# Tuning a nanobody against an archaeal NTF2-family protein

The target was a nuclear transport factor 2 family protein from a Euryarchaeota archaeon, and the binder was a 120-residue nanobody. Every structure and effect described here is a prediction, and none rests on a binding measurement.

Target sequence: MASLKETHIRSLASARGMNVRSLSNDNKEAESMTKATTLVEDDLAKLGENLRRAELLGDVVVLGDVLASDFRGIGPRGFILTKEDWLAKHRTGDLKYEAFERREITVRTYGDAAIMTSRESAKAFYKGREVPGGDYRATHVFVRQEGGWRLAGIQLSPILPGI

Starting nanobody: QVQLQESGGGLVQAGGSLRLSCAASGSTSDIARMDWDRQAPGKQRELVATIEKGVPPIYADSVKGRFTISRDNAKNTVYLQMNSLKPEDTAVYYCNAAVVVPRGWSLDYWGQGTQVTVSS

This is the structural model for those sequences.
């Protein structure tokens, strides 16, 4: 990709009589900015997938590493969960997922913060009773801290049939 | 996992009082919120009062100042004190417990209900 871009840039610069170094520098700055944004988005996509797998598998070690110490989760009925509230049901083994998928992922970055929006679906059981199913619009708020990105908050809203 | 048993309903004259009880058993440590709902004949079930740890109780406008929800943690029991009862309060009263799980999902458990009848 970068190699093809550099070739096309040099060709265009020659046709216009422009300085290749100048055009190459401007393109490298633009590519560097685009590459930096892509790296952050890639990091957050990987973090999001780690979170999905950890939730699906009940992996409290990974969840504990990724959730910020002051994490707050807000569920579809407006209950507010702390980090410990979130981890506790996984530790007992009472919550079991059969499926957890995330689609329609978008990420917006704001310096040391990022907002991920997605569509989530899950099939899960608590002590053998199926949790209410369906699709949810999810908002994840990430913050950059020492050691990397952390999940600071989640809010879920139900997506009603026909949406 | 969670079982709820309501009691304390009955027939009462307008202006009288009743105290409903909802005893919870089973996995009660997971209960995040308990509600009293009611359903009059031909009407949809409506929320009457809510009790949740760390949050002030919430009441339906129609019962504010007349009803008080309270909890006895040692007995795993929630109460609804109903004062100044009106014929419009006639309904089956249901206890609900909400168990919250990770990601903020909730599971509702319902009692069988107790009849309250307020005569003119």
């Amino acid at each position: 990709m970068a190699s093809l871009k550099e070739t096309h840039i040099r060709s265009l610069a020659s046709a216009r009589g422009m300085n290749v170094r100048s055009l190459s520098n401007d393109n490298k700055e633009a590519e560097s900015m685009t590459k930096a944004t892509t790296l952050v988005e890639d990091d957050l996509a990987k973090l999001g997938e780690n979170l999905r797998r950890a939730e699906l598998l009940g992996d409290v070690v990974v969840l504990g590493d990724v959730l910020a110490s002051d994490f707050r989760g807000i569920g579809p009925r407006g209950f507010i969960l702390t980090k410990e509230d979130w981890l506790a049901k996984h530790r007992t083994g009472d919550l079991k997922y059969e499926a957890f998928e995330r689609r329609e992922i978008t990420v917006r970055t704001y310096g040391d913060a990022a907002i991920m929006t997605s569509r989530e679906s899950a099939k899960a059981f608590y002590k053998g009773r199926e949790v209410p199913g369906g699709d949810y619009r999810a908002t994840h708020v990430f913050v950059r801290q020492e050691g990397g990105w952390r999940l600071a908050g989640i809010q879920l809203s139900p997506i009603l049939p026909g949406i | 996992q969670v079982q709820l048993q309501e009691s304390g309903g009955g027939l009462v004259q307008a202006g009288g009082s009743l105290r409903l009880s909802c005893a919870a058993s089973g996995s009660t440590s997971d209960i995040a919120r308990m509600d009293w709902d009611r359903q009059a004949p031909g009407k949809q079930r409506e929320l009457v009062a809510t009790i949740e740890k760390g949050v002030p109780p919430i009441y339906a406008d129609s019962v504010k100042g007349r009803f008080t929800i309270s909890r006895d943690n040692a007995k795993n029991t929630v109460y609804l004190q109903m004062n100044s009862l009106k014929p419009e309060d006639t309904a089956v009263y249901y206890c609900n417990a909400a168990v919250v799980v990770p990601r903020g999902w909730s599971l509702d458990y319902w009692g069988q209900g107790t009849q309250v009848t307020v005569s003119s």

Residues are numbered sequentially along each chain, not by an antibody scheme.

The starting design engaged mainly through CDR3. Its R103 lay among target E55, W86, F100 and L156 and formed a salt bridge with E120. Binder W105 and L107 leaned on the target loop around V131, while S106 and D108 met target R77. From CDR1, D30 reached target K89 and K127. Each candidate was built on the best design so far, the incumbent, and compared with it.

## 1. L107Q

In CDR3, L107 rested against target Y126, R129 and V131. Glutamine weakened the modelled interaction. Q107 retained only R129, and binder Q1 lost its hydrogen bond to the backbone of target Y126. A polar amide was probably a poor partner for the aromatic and aliphatic surface that leucine had covered.

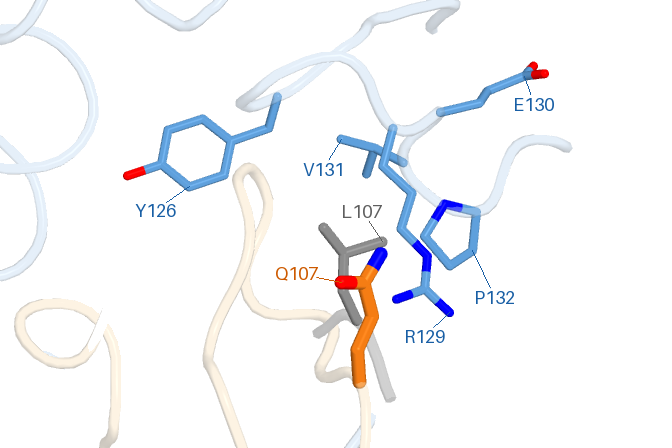
L107Q beside target Y126, R129 and V131, with the old side chain gray, the new one orange and target residues blue. Here and below, any dashes link polar atoms that lie close in one sampled model; some don't hold up in repeat predictions, and the text doesn't count them.

## 2. R33Y

R33, in CDR1, touched target F79 and sat close to the like charge of target R77. With tyrosine there, the modelled interaction was weaker. No reliable pose emerged, so there are no contacts to explain why removing an apparent repulsion did not help.

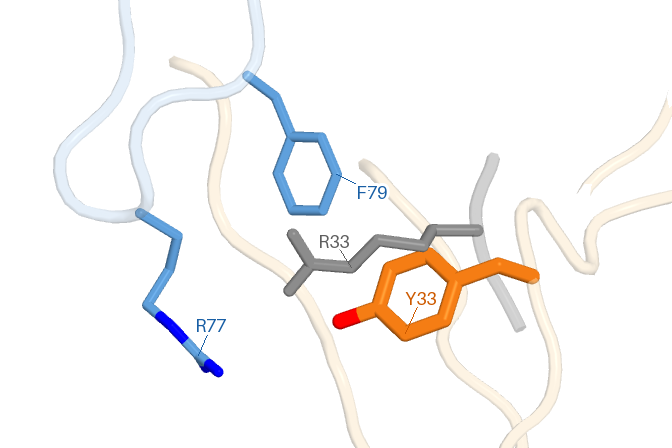
R33Y with target R77 and F79.

## 3. D30L

D30 of CDR1 formed salt bridges with target K89 and K127 and a hydrogen bond with Y126. The leucine candidate had a weaker modelled interaction and could not be placed with confidence. Leucine can neither pair with lysine nor accept a side-chain hydrogen bond, which plausibly accounts for the decline.

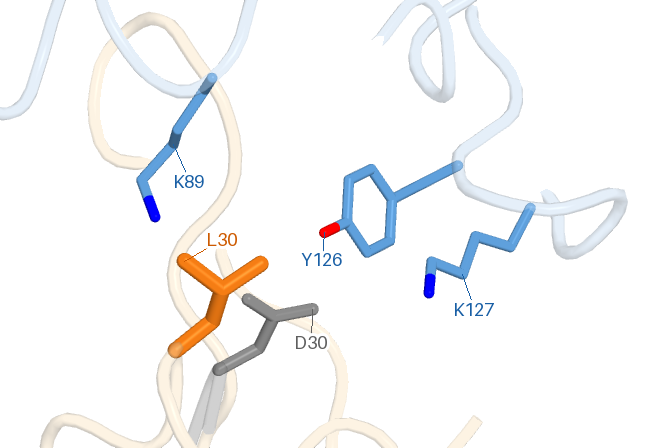
D30L with target K89, Y126 and K127.

## 4. D108Y

Late in CDR3, D108 paired with target R77 and made a backbone hydrogen bond to R129. The modelled interaction became far weaker with tyrosine. The pose was uncertain, leaving lost charge and added bulk as possible causes.

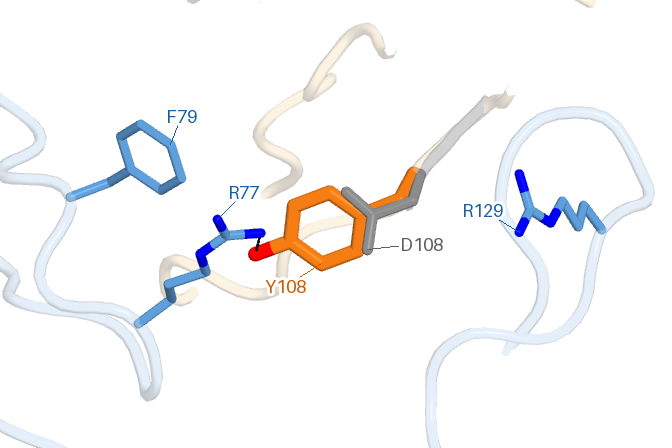
D108Y near target R77, F79 and R129.

## 5. S106A

S106 in CDR3 hydrogen-bonded to target R77 and touched F79. Alanine strengthened the modelled interaction, and this candidate became the incumbent. A106 lay against both R77 and F79 without the hydrogen bond. A methyl group may suit the phenyl ring and the arginine's aliphatic stem better than a hydroxyl, which is costly to strip of water.

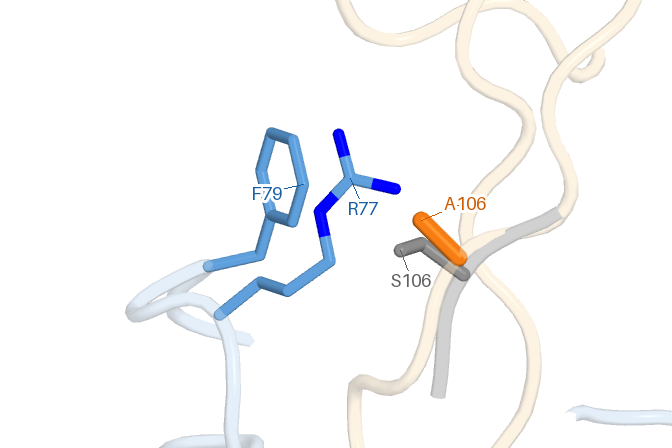
S106A with target R77 and F79.

## 6. D108S

In the new incumbent, D108 still held its salt bridge to target R77 and its backbone bond to R129. Serine left the modelled interaction weaker. S108 kept the backbone bond and hydrogen-bonded to R77, while binder R103 gained a salt bridge with target E55. A neutral hydrogen bond apparently could not replace the charge pair.

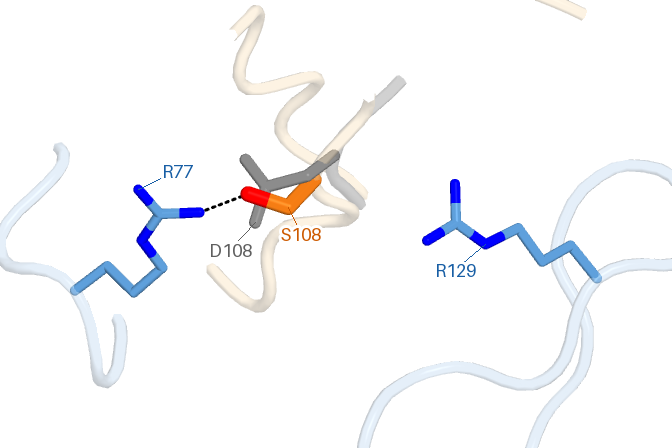
D108S with target R77 and R129.

## 7. W105L

The indole of CDR3 residue W105 lay against target P76, V131, P132 and Y136. The modelled interaction grew stronger with leucine, which was carried forward alongside A106. L105 gave up P132 but kept the rest. The contacts alone do not explain the gain, though a smaller hydrophobe may settle more easily between these loops.

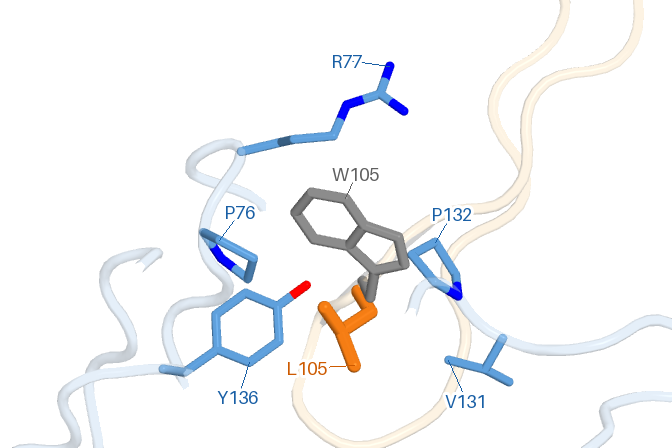
W105L among target P76, V131, P132 and Y136.

## 8. G104D

G104 in CDR3 only grazed target G75, P76, F79 and L81. Aspartate made the modelled interaction much weaker. D104 pressed against target I74, G75 and L81 and hydrogen-bonded to the G75 backbone. Binder V99 gained contact with target Y126, but R103 lost target L156. Burying a carboxylate in this tight, largely nonpolar spot probably cost more than the new bond returned.

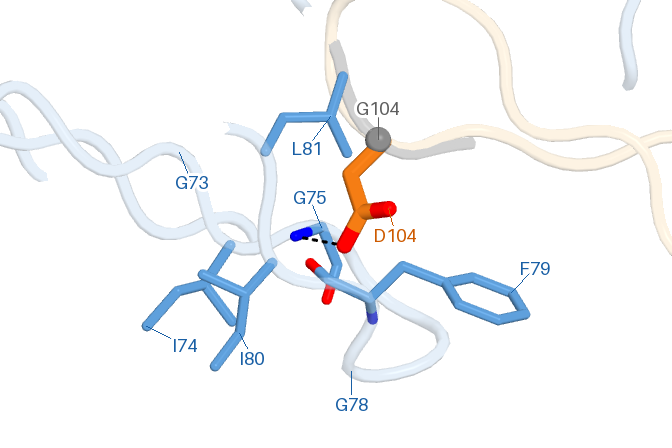
G104D beside target I74, G75, F79 and L81.

## 9. R103Y and G104K

R103 contacted target W86, F100 and L156 and paired with E120, while its neighbour G104 skimmed the surface around target P76. Together the substitutions sharply weakened the modelled interaction. Y103 touched target E55, W86, F100, E120 and I154 but had no salt bridge, and K104 made only glancing contacts. Binder V100 also lost target L81, although some contacts appeared elsewhere. The missing charge pair, the lysine in place of glycine, or both could be responsible.

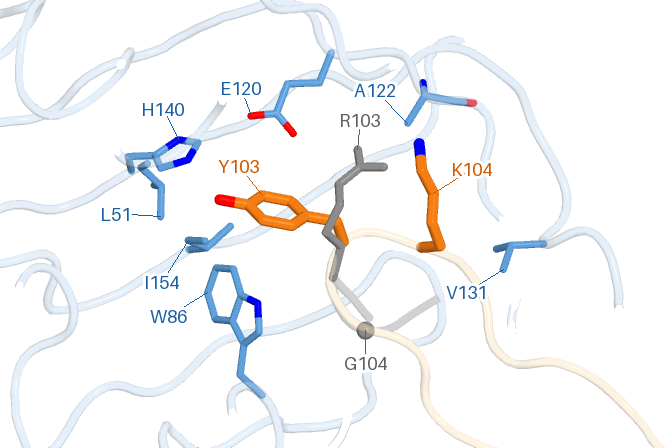
R103Y and G104K with target W86, E120, A122, V131 and I154.

## 10. V101Y and R103W

In CDR3, V101 touched target Y126 and V131, and R103 occupied its site beside target W86 and E120. This pair of aromatics gave a far weaker modelled interaction, with no dependable pose. Crowding and loss of the E120 salt bridge are both plausible, but neither substitution can be singled out.

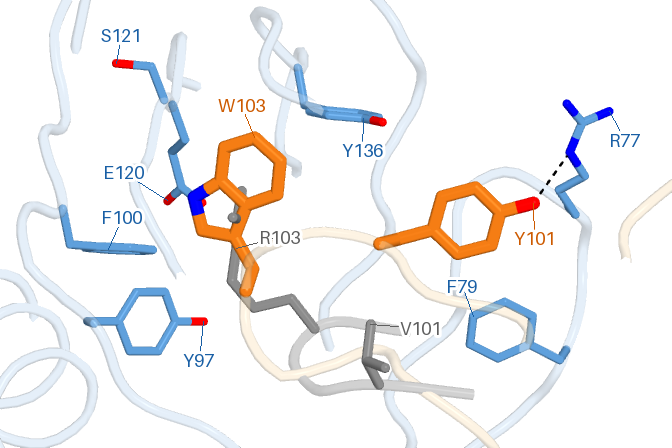
V101Y and R103W with target Y97, F100, E120 and Y136.

## 11. L105V and A106G

L105 sat against target P76, V131 and Y136, and A106 against R77 and F79. Trimming both weakened the modelled interaction. V105 reached P132 in place of Y136, G106 scarcely met the target, and binder V100 lost a backbone hydrogen bond to target K89. New contacts from binder D30 and P102 did not compensate. The shorter residues probably left the surface underfilled, and glycine may have loosened the loop.

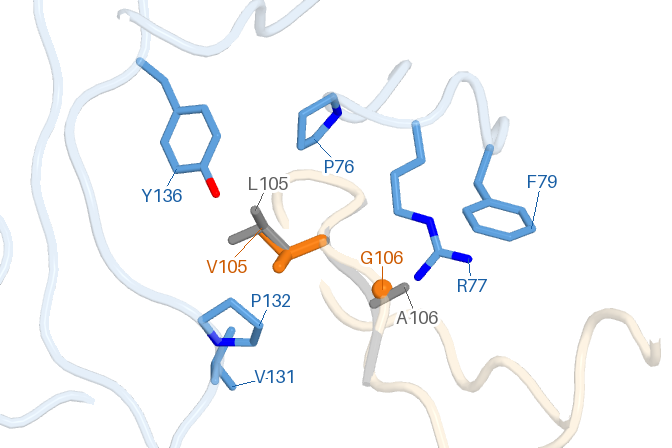
L105V and A106G with target P76, R77, F79, V131 and Y136.

## 12. A32Y and L105Y

A32 of CDR1 touched target F79, while L105 met P76, V131 and Y136. With tyrosine at both positions, the modelled interaction was much weaker. Each kept its predecessor's partners, but binder A98 lost F79, and binder D30 moved near the like charge of target D94. The added bulk may have shifted the binder, though which tyrosine mattered is unresolved.

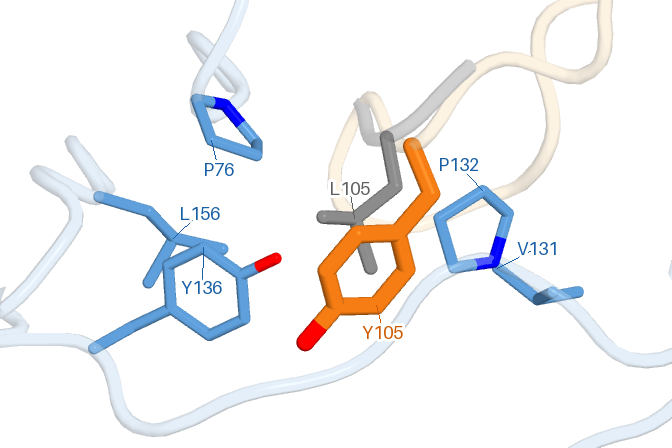
L105Y with target P76, V131, P132 and Y136.

## 13. R103M

This candidate changed only R103, the partner of target W86, F100, L156 and E120. The modelled interaction weakened. M103 preserved the hydrophobic contacts and added target Y97, but could not form the salt bridge. This suggests that the site rewards a positive tip as well as a long stem, consistent with both aromatic candidates at this position.

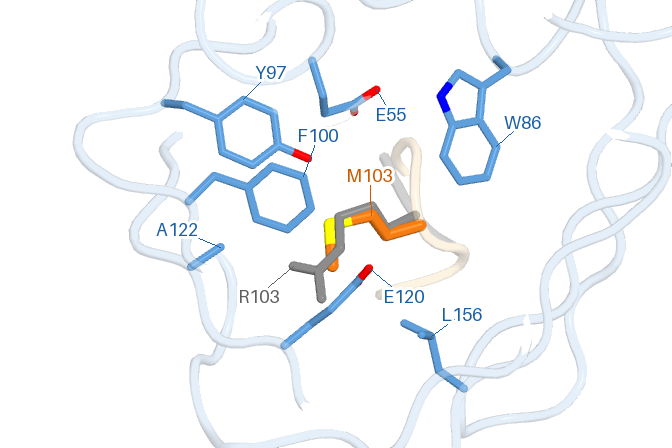
R103M among target W86, Y97, F100, E120 and L156.

## 14. A32G and L107F

In the incumbent, A32 touched target F79, and L107 touched Y126 and R129. The pair produced a stronger modelled interaction, and both were adopted. F107 spread across target Y126, R129, E130, V131 and P132, while G32 drew almost clear of F79. Binder D30 gained a salt bridge with target K89, though D30 and S27 lost their bonds to K127 and V101 lost target V131. Broader coverage by the ring is an attractive explanation, but neither substitution was tested alone.

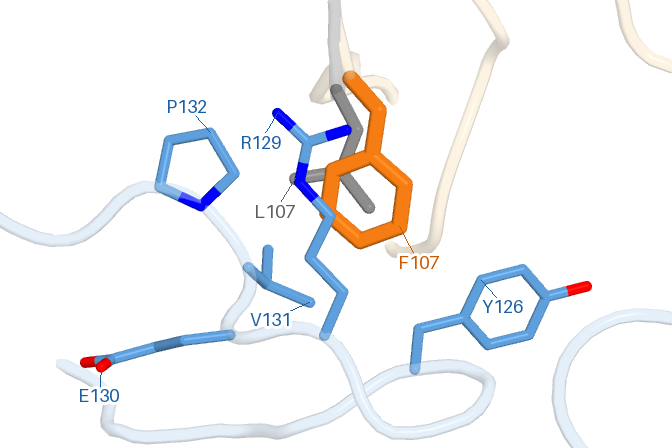
L107F with target Y126, R129, E130, V131 and P132.

## 15. D108T

D108 retained its salt bridge with target R77 in this incumbent. Threonine led to a weaker modelled interaction. T108 offered R77 only a hydrogen bond, and binder D30 regained bonds to target Y126 and K127 without making up the difference. As with serine and tyrosine, the missing negative charge probably mattered.

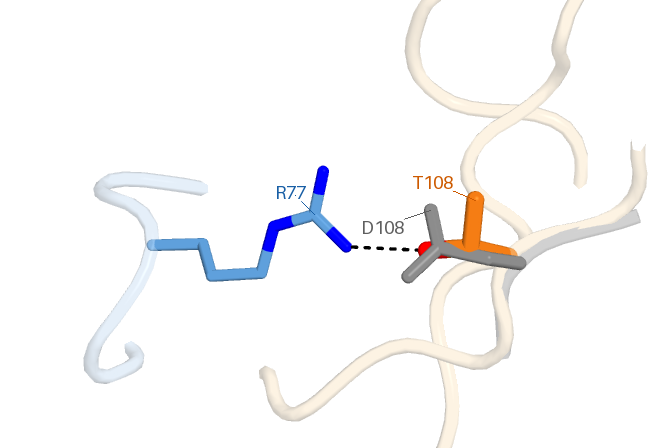
D108T with target R77.

## What the predictions favor

The best design was candidate 14, carrying A32G, W105L, S106A and L107F. Its modelled interaction was far stronger than that of the start, and its interface was confidently predicted.

Final nanobody: QVQLQESGGGLVQAGGSLRLSCAASGSTSDIGRMDWDRQAPGKQRELVATIEKGVPPIYADSVKGRFTISRDNAKNTVYLQMNSLKPEDTAVYYCNAAVVVPRGLAFDYWGQGTQVTVSS

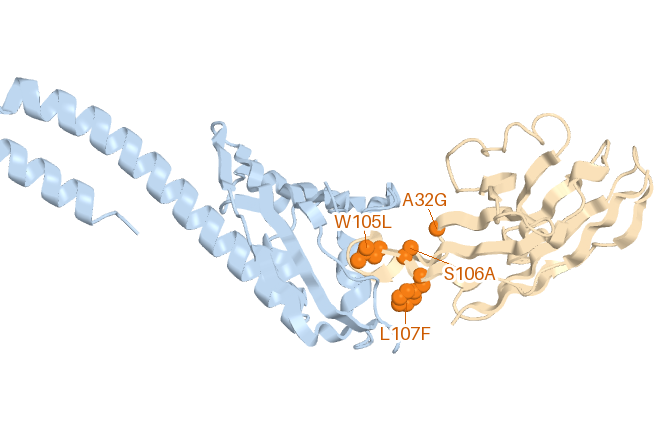
The final complex, with the target pale blue, the binder pale orange and side chains that differ from the start as orange spheres.

Against this target, the predictions favor a CDR3 that combines charge pairs with well-sized hydrophobes. Binder position 103 wants arginine, its stem against target W86, F100 and L156 and its tip at E120. Position 108 wants aspartate facing target R77, and CDR1 position 30 an aspartate near target K89.

Among the nonpolar positions, the predictions prefer leucine at binder 105 against target P76, V131 and Y136, and alanine at 106 against R77 and F79. Position 107 suits a hydrophobe over target Y126 and the following loop, with phenylalanine favored in the company of G32. Binder V100, V101 and P102 complete the contact with target F79, L81, K89, L95 and Y126.

The changes to avoid are neutralizing binder positions 30, 103 or 108, replacing G104 with a charged side chain, putting a polar amide at 107, swapping R33 for tyrosine, and either shrinking 105 and 106 together or placing tyrosines at both 32 and 105.